A protein surface that mixes greasy side chains, charged groups and exposed backbone poses a chemical problem: a binder must cover the nonpolar parts without leaving polar groups buried and unpaired. Here that surface belongs to bacterial ribosome-binding factor A, and the binder is a helical miniprotein of 88 residues. All structures and binding outcomes below are computed, not measured.

The target: MSTKTDRFAETILTISSPIILEHIREHGEEFGIVSIVKVDISKDRTYADIYITATTNETVLPKKLAPLADKLRHDIGKQVQTYKIPHIRFKRIKNEAVTRNVQDIINELSKQYGLNETDKE

The starting binder: SALDEFIAKIAKEGPEGAKLAKKAKEVLEKNPELKKKLEALVREIVKRKASEKDRKYLLAVFVAAPQNIDHLKESIRIYLEWKKRKSQ

Backbone model:
Amino acid sequence: MSTKTDRFAETILTISSPIILEHIREHGEEFGIVSIVKVDISKDRTYADIYITATTNETVLPKKLAPLADKLRHDIGKQVQTYKIPHIRFKRIKNEAVTRNVQDIINELSKQYGLNETDKE
Amino acid sequence: SALDEFIAKIAKEGPEGAKLAKKAKEVLEKNPELKKKLEALVREIVKRKASEKDRKYLLAVFVAAPQNIDHLKESIRIYLEWKKRKSQ
């Protein structure tokens, strides 16, 4: 939304990326290629949603990463001076774009605005 | 170049591959500074004989989030290391 919100999301992405990858490496589970697509910060800064994809076992990946949420929030709070440190949530891109053919991946990610949809699973 | 050949091979793998290849070229035109990074990643993927699925996935994620290429590179290295150990 604002440039400051965009920069904060980039900071969260930068801090979280190596922690997420190290967690995946340590646990030896097969997720294939894991990618962070974006970080979106809610309007009131209560939540930072980290959108992730994987080539294998994507549907369970957010649950697998959920234990990192408090550690990430703590690490972000140590590195960033901000009014409010958001709670971290891991989310999948809707329509399971990564588990579908390439065309579906392109179409879904190009829309990019599923974030304003109701949070229904 | 290695990148051009990589994209061309994907373009020949059906209409979805052709669309992906076209979009990748458009992203590279808008972000020329990313070309060398993507080329280096492509060379590593080809050297390690990544599957057709993994190659298409790599390009699709690059198209969707080109500024996250360093994260993508590291994720691929971790996956390929795990795959190598499993095959031994």

Each variant carries edits to the template, meaning the best binder so far. The first template is the starting binder, which has no reliably predicted position on the target.

## Variant 1: positions 20 and 65

The L20F+A65Y variant and the template are predicted to bind about equally: true or false? False; the variant is predicted to bind worse. The edits put aromatic rings in the binder's helix 2 and in a loop. Neither design docks convincingly, so contacts cannot explain the difference. The template stays.

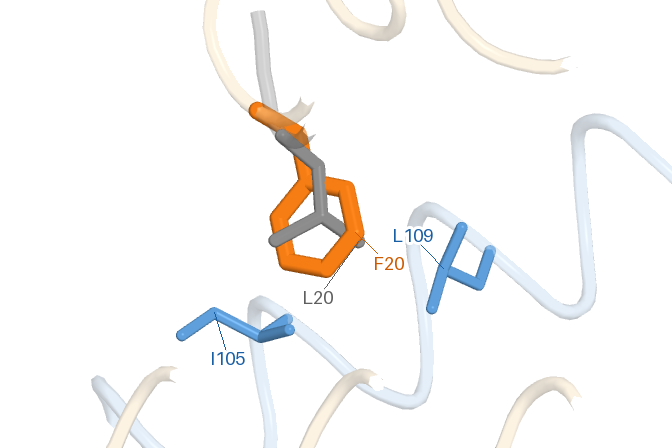
L20F near target Ile105 and Leu109, with the old binder laid onto the new pose; in close-ups the old side chain is gray, the new one orange and target residues blue. Only one of the repeated predictions is pictured each time, with dashes for its possible hydrogen bonds; the text goes by what most predictions agree on, which may be fewer bonds.

## Variant 2: positions 9 and 76

How would you summarise the effect of K9E+I76V? Enhanced predicted binding. A credible pose appears, in which Val76, a slightly smaller branched side chain in helix 5, rests against the target's Ile33. Glu9 reverses a charge in helix 1 but finds no lasting partner. The nonpolar pairing may help, though neither edit is tested alone. This variant becomes the template.

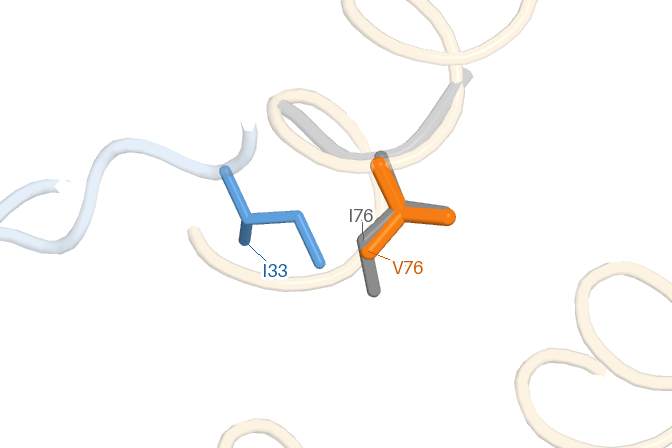
I76V beside target Ile33.

## Variant 3: positions 20 and 74

What consequence does L20R+E74K have? Predicted binding becomes far weaker. In the template, Leu20 lies against the target's Ile106, and Glu74 in helix 5 against its Leu21. The variant loses any dependable pose. Arginine may suit the greasy contact poorly, and Lys74 may be repelled by the target's Arg25, but the effects cannot be separated. Both edits are dropped.

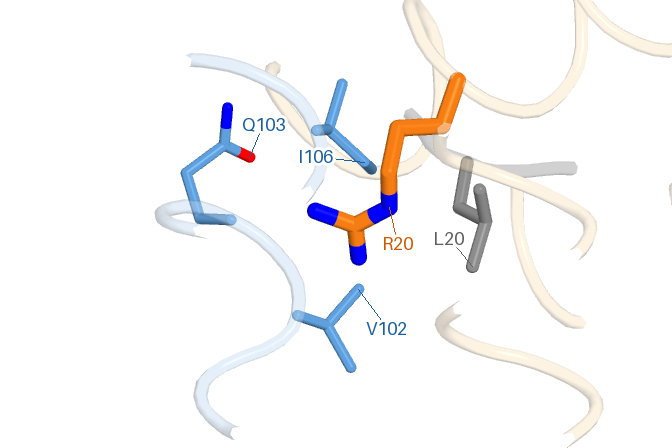
L20R with target Val102, Gln103 and Ile106, the variant laid onto the template's pose.

## Variant 4: positions 54 and 57

How is binding affected by D54E+Y57F? Positively, and by a large predicted margin. Both edits sit in helix 4. Glu54 touches the target's Ile33, as Asp54 does. Tyr57 contacts target Ile33, Thr53, Thr55 and Ile105 and hydrogen-bonds to Ser35. Phe57, lacking the hydroxyl, gives up that bond and Ile105 but adds Ala54.

The binder shifts, trading some contacts elsewhere for new ones: its Tyr79 meets target Gly28, and its Trp82 meets Glu26 and Glu29. A plain ring may allow this better seating, although the credit belongs to the pair. This is the new template.

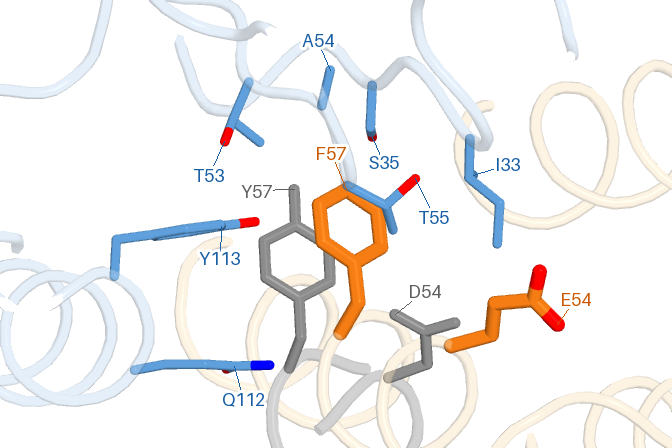
Y57F+D54E with target residues including Ile33, Ser35, Thr53, Ala54 and Thr55.

## Variant 5: positions 71 and 83

Is H71Y+K83R harmful or helpful? Very harmful, the prediction suggests. His71 in helix 5 nestles among the target's Leu13, Ser17, Leu21, Ser35 and Ile36, hydrogen-bonding to Ser17 and the Ile36 backbone. Tyr71 touches only Ser17, Pro18 and Leu21 and makes neither bond. Histidine's compact ring, with a nitrogen on each side, can probably bridge partners that tyrosine cannot. Position 83 has no lasting contact either way. The template is kept.

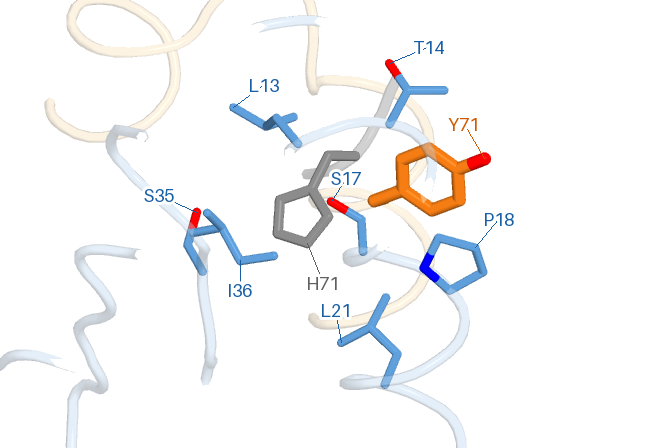
H71Y with target residues including Ser17, Pro18, Leu21 and Ile36.

## Variant 6: positions 61 and 82

The V61T+W82A variant is predicted to match the template: true or false? False; its predicted binding is worse. Trp82 in helix 5 spreads across the target's Glu26, Gly28 and Glu29, whereas Ala82 reaches only Gly28. The pose moves, and binder Arg85 loses its salt bridge to target Glu26. In helix 4, Thr61 presses on target Ser35, which Val61 only grazes. Losing the broad ring plausibly outweighs that gain. Neither edit is retained.

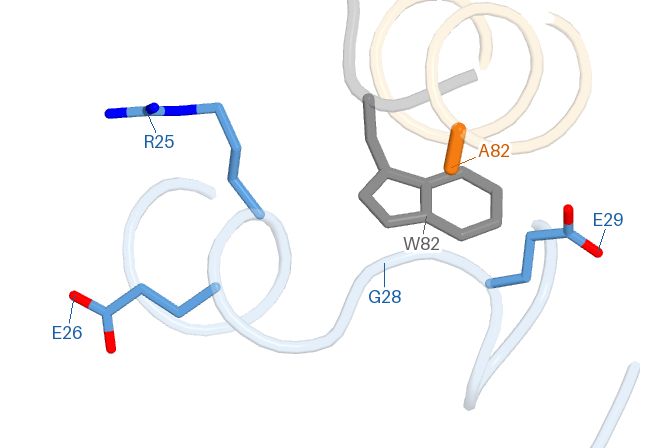
W82A with target Arg25, Glu26, Gly28 and Glu29.

## Variant 7: positions 61 and 71

How would you sum up V61T+H71Y? Greatly reduced predicted binding. Thr61 again meets the target's Ser35. Tyr71 finds a hydrogen bond to target Thr14 and still touches Ser17, but the histidine's bonds to Ser17 and Ile36 are gone. The binder shifts, and its Trp82 and Arg85 part from target Glu26. A substitute hydrogen bond apparently does not replace the original fit. The template stands.

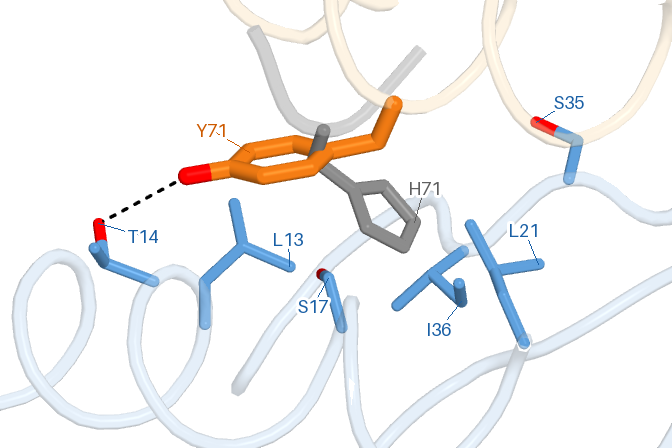
H71Y with target residues including Thr14, Ser17 and Ile36.

## Variant 8: positions 56, 71 and 86

What does K56I+H71Y+K86R do to binding? It becomes much weaker in the prediction. Tyr71 keeps only the contact with target Ser17. Near the end of helix 5, Lys86 forms a salt bridge with target Glu29, which Arg86 does not reproduce despite its like charge. Ile56 in helix 4 brushes target Ile105, where lysine has no steady contact. The pose shifts, and the losses at 71 and 86 may both contribute. These edits are discarded.

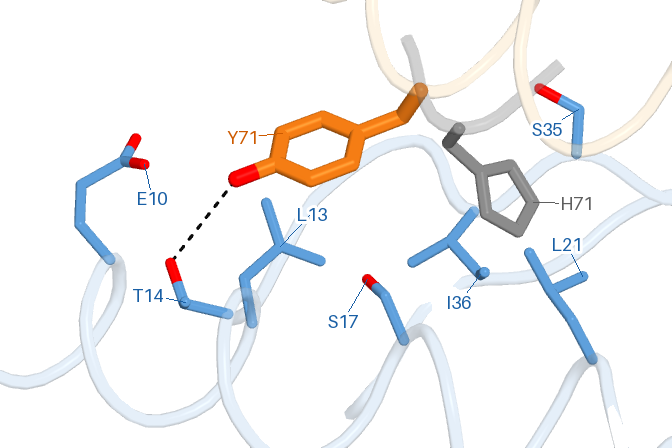
H71Y with target residues including Leu13, Ser17, Leu21 and Ile36.

## Variant 9: positions 53 and 82

How does binding respond to K53T+W82E? Negatively, with a large predicted drop. Lys53 in helix 4 lies along the target's Thr55 and hydrogen-bonds to its backbone; the shorter Thr53 does neither. Glu82 loses all of tryptophan's contacts, perhaps because it brings a negative charge toward target Glu26 and Glu29. The binder moves and its Arg85 salt bridge breaks. The template is unchanged.

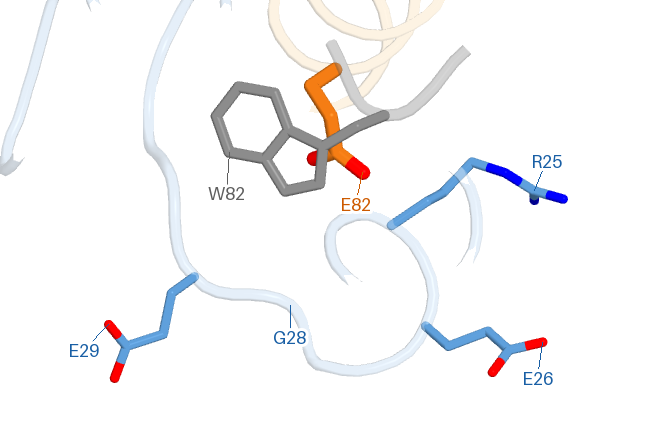
W82E with target Arg25, Glu26, Gly28 and Glu29.

## Variant 10: positions 57 and 64

Does F57P+A64F help or harm? It appears to harm predicted binding severely. In the template, Phe57 covers the target's Ile33, Thr53, Ala54 and Thr55, while Ala64 skims Val37. The variant has no trustworthy pose. Proline removes the aromatic ring and, lacking a backbone NH, may distort helix 4. The rigid Phe64 in the same helix could also fit poorly. Neither edit goes forward.

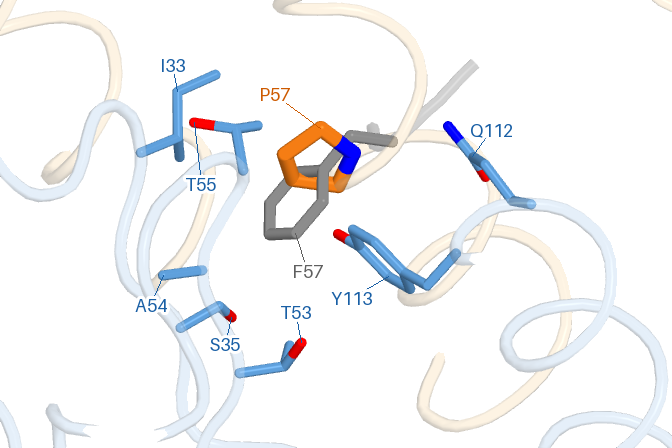
F57P with target residues including Ile33, Thr53, Ala54 and Thr55, the variant laid onto the template's pose.

## Variant 11: positions 52, 61 and 64

The E52M+V61T+A64K variant and the template have about equal predicted binding: true or false? False; the variant is predicted to bind better. All three edits lie in helix 4. The long, flexible Lys64 keeps alanine's light touch on target Val37 and extends it to Ile93, Asn95 and Val98. Thr61 grazes target Ser35 and Thr53 just as valine does, and position 52 has no steady partner before or after.

As the pose adjusts, binder Val76 regains target Ile33, while Glu54 leaves it and Lys53 loses its backbone hydrogen bond. These modest exchanges do not clearly explain the gain. The variant becomes the template.

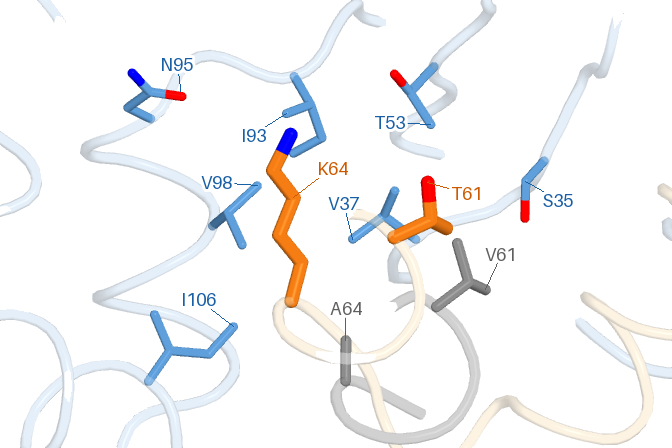
A64K+V61T with target residues including Ser35, Val37, Thr53, Ile93, Asn95 and Val98.

## Variant 12: positions 23 and 68

What is the net effect of K23R+N68T? Sharply reduced predicted binding. Asn68, in the loop before helix 5, hydrogen-bonds to the backbone of target Val37. Thr68 only brushes Leu13, Ile36 and Val37, possibly because its hydroxyl cannot reach as far as the amide. Arg23 in helix 2 adds a faint contact with target Thr99. The binder shifts, and its Tyr79 leaves target Gly28. The template stays.

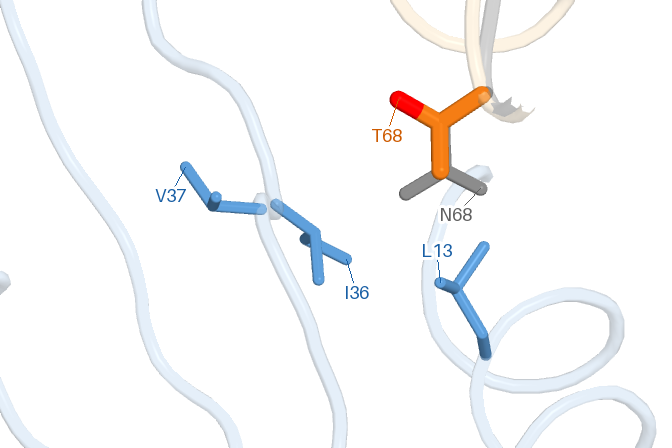
N68T with target Leu13, Ile36 and Val37, the old binder laid onto the new pose.

## Variant 13: positions 67 and 71

What follows from Q67H+H71Y? Predicted binding weakens greatly. Loop position 67 has no steady target contact with either side chain. Tyr71 lies against target Ser17, Pro18 and Leu21, again without the histidine's hydrogen bonds, and the pose shifts. H71Y is never tested alone, but large losses alongside different companion edits point to it as the likely cause. The variant is set aside.

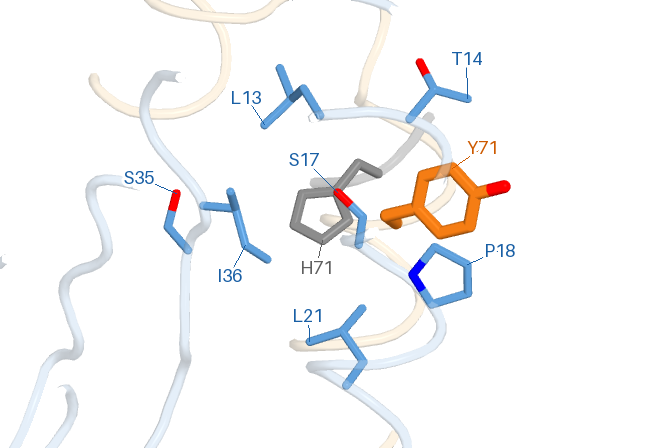
H71Y with target residues including Ser17, Pro18, Leu21 and Ile36.

## Variant 14: positions 67 and 82

How is binding affected by Q67H+W82A? Very negatively, according to the prediction. Alanine removes the ring that covers target Glu26, Gly28 and Glu29, and no reliable pose remains. Gln67 has no lasting contact to lose, which makes Trp82 the likelier explanation. Still, the drop exceeds that of V61T+W82A, so His67 or the changed template may matter too. Both edits are left behind.

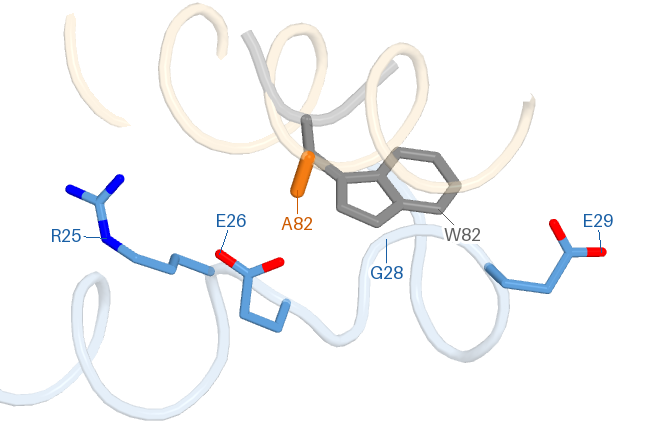
W82A with target Arg25, Glu26, Gly28 and Glu29, the variant laid onto the template's pose.

## Variant 15: positions 19 and 65

Is K19R+A65L helpful or harmful? Strongly harmful to predicted binding, apparently. Lys19 in helix 2 has no steady partner, and arginine preserves its charge. Ala65 sits against the target's Val37, where leucine may be too bulky, although the variant gives no dependable pose in which to check. The template is retained.

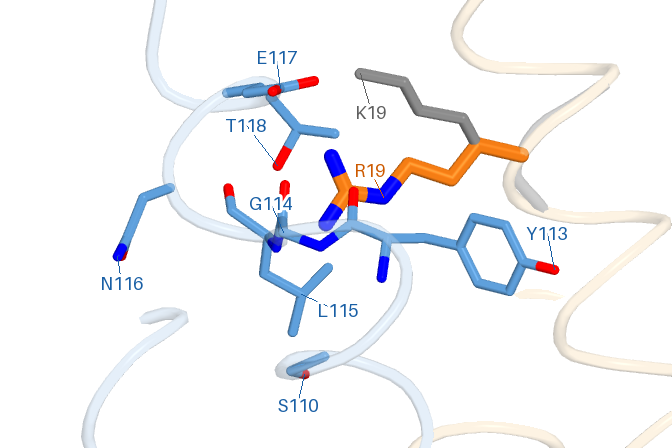
K19R with target residues including Ser110, Tyr113 and Glu117, the variant laid onto the template's pose.

## Variant 16: positions 31, 68 and 87

The N31D+N68T+S87A variant is predicted to bind about as well as the template: true or false? False; it is predicted to bind far worse. Loop position 31 and helix 5 position 87 make no lasting contacts before or after. Thr68 again swaps the hydrogen bond to target Val37 for glancing contacts. The shifted pose separates binder Arg77 from the like-charged target Arg25, but that relief seems too small to compensate. The template holds.

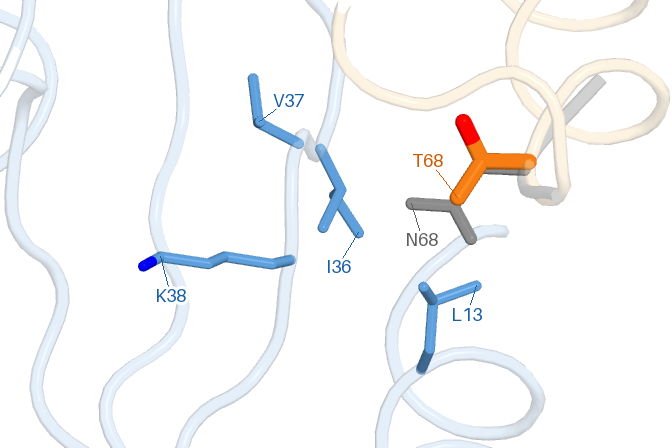
N68T with target Leu13, Ile36, Val37 and Lys38.

## What this target wants

The best design is variant 11, which accumulates K9E+E52M+D54E+Y57F+V61T+A64K+I76V. It has a confidently modelled interface and is predicted to bind far better than the starting binder.

Its sequence: SALDEFIAEIAKEGPEGAKLAKKAKEVLEKNPELKKKLEALVREIVKRKASMKERKFLLATFVKAPQNIDHLKESVRIYLEWKKRKSQ

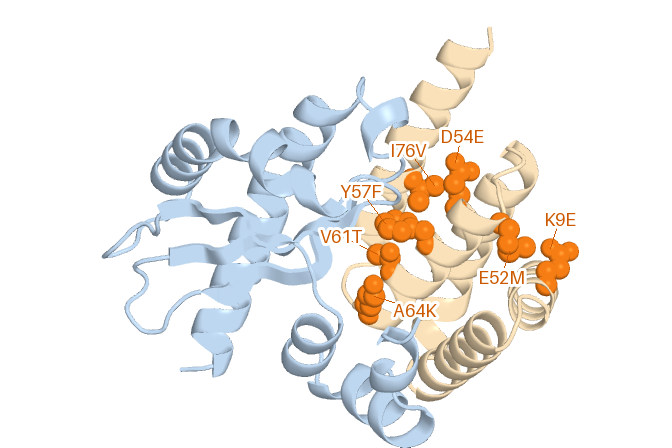
The whole final complex, with the target pale blue, the binder pale orange and side chains that differ from the start as orange spheres.

The predictions favor an interface carried by the binder's helices 4 and 5 and the loop between them. Along the target's strand, they favor precise polar partners: binder His71 bonding to the Ile36 backbone and nearby Ser17, and Asn68 to the Val37 backbone. Binder Ser75 adds a bond to the backbone of target Val34.

Around these, the models favor nonpolar cover: binder Phe57, Val76 and Tyr79 around target Ile33, Ile78 against Leu21, and a small Ala65 against Val37. The target's Glu26–Glu29 loop appears to suit a broad ring at binder position 82, with a positive Arg85 beside it.

Since the edits come in combinations, the warnings are inferences. The predictions argue against tyrosine at binder position 71, threonine at 68, a small or acidic residue at 82, proline at 57 and added bulk at 65.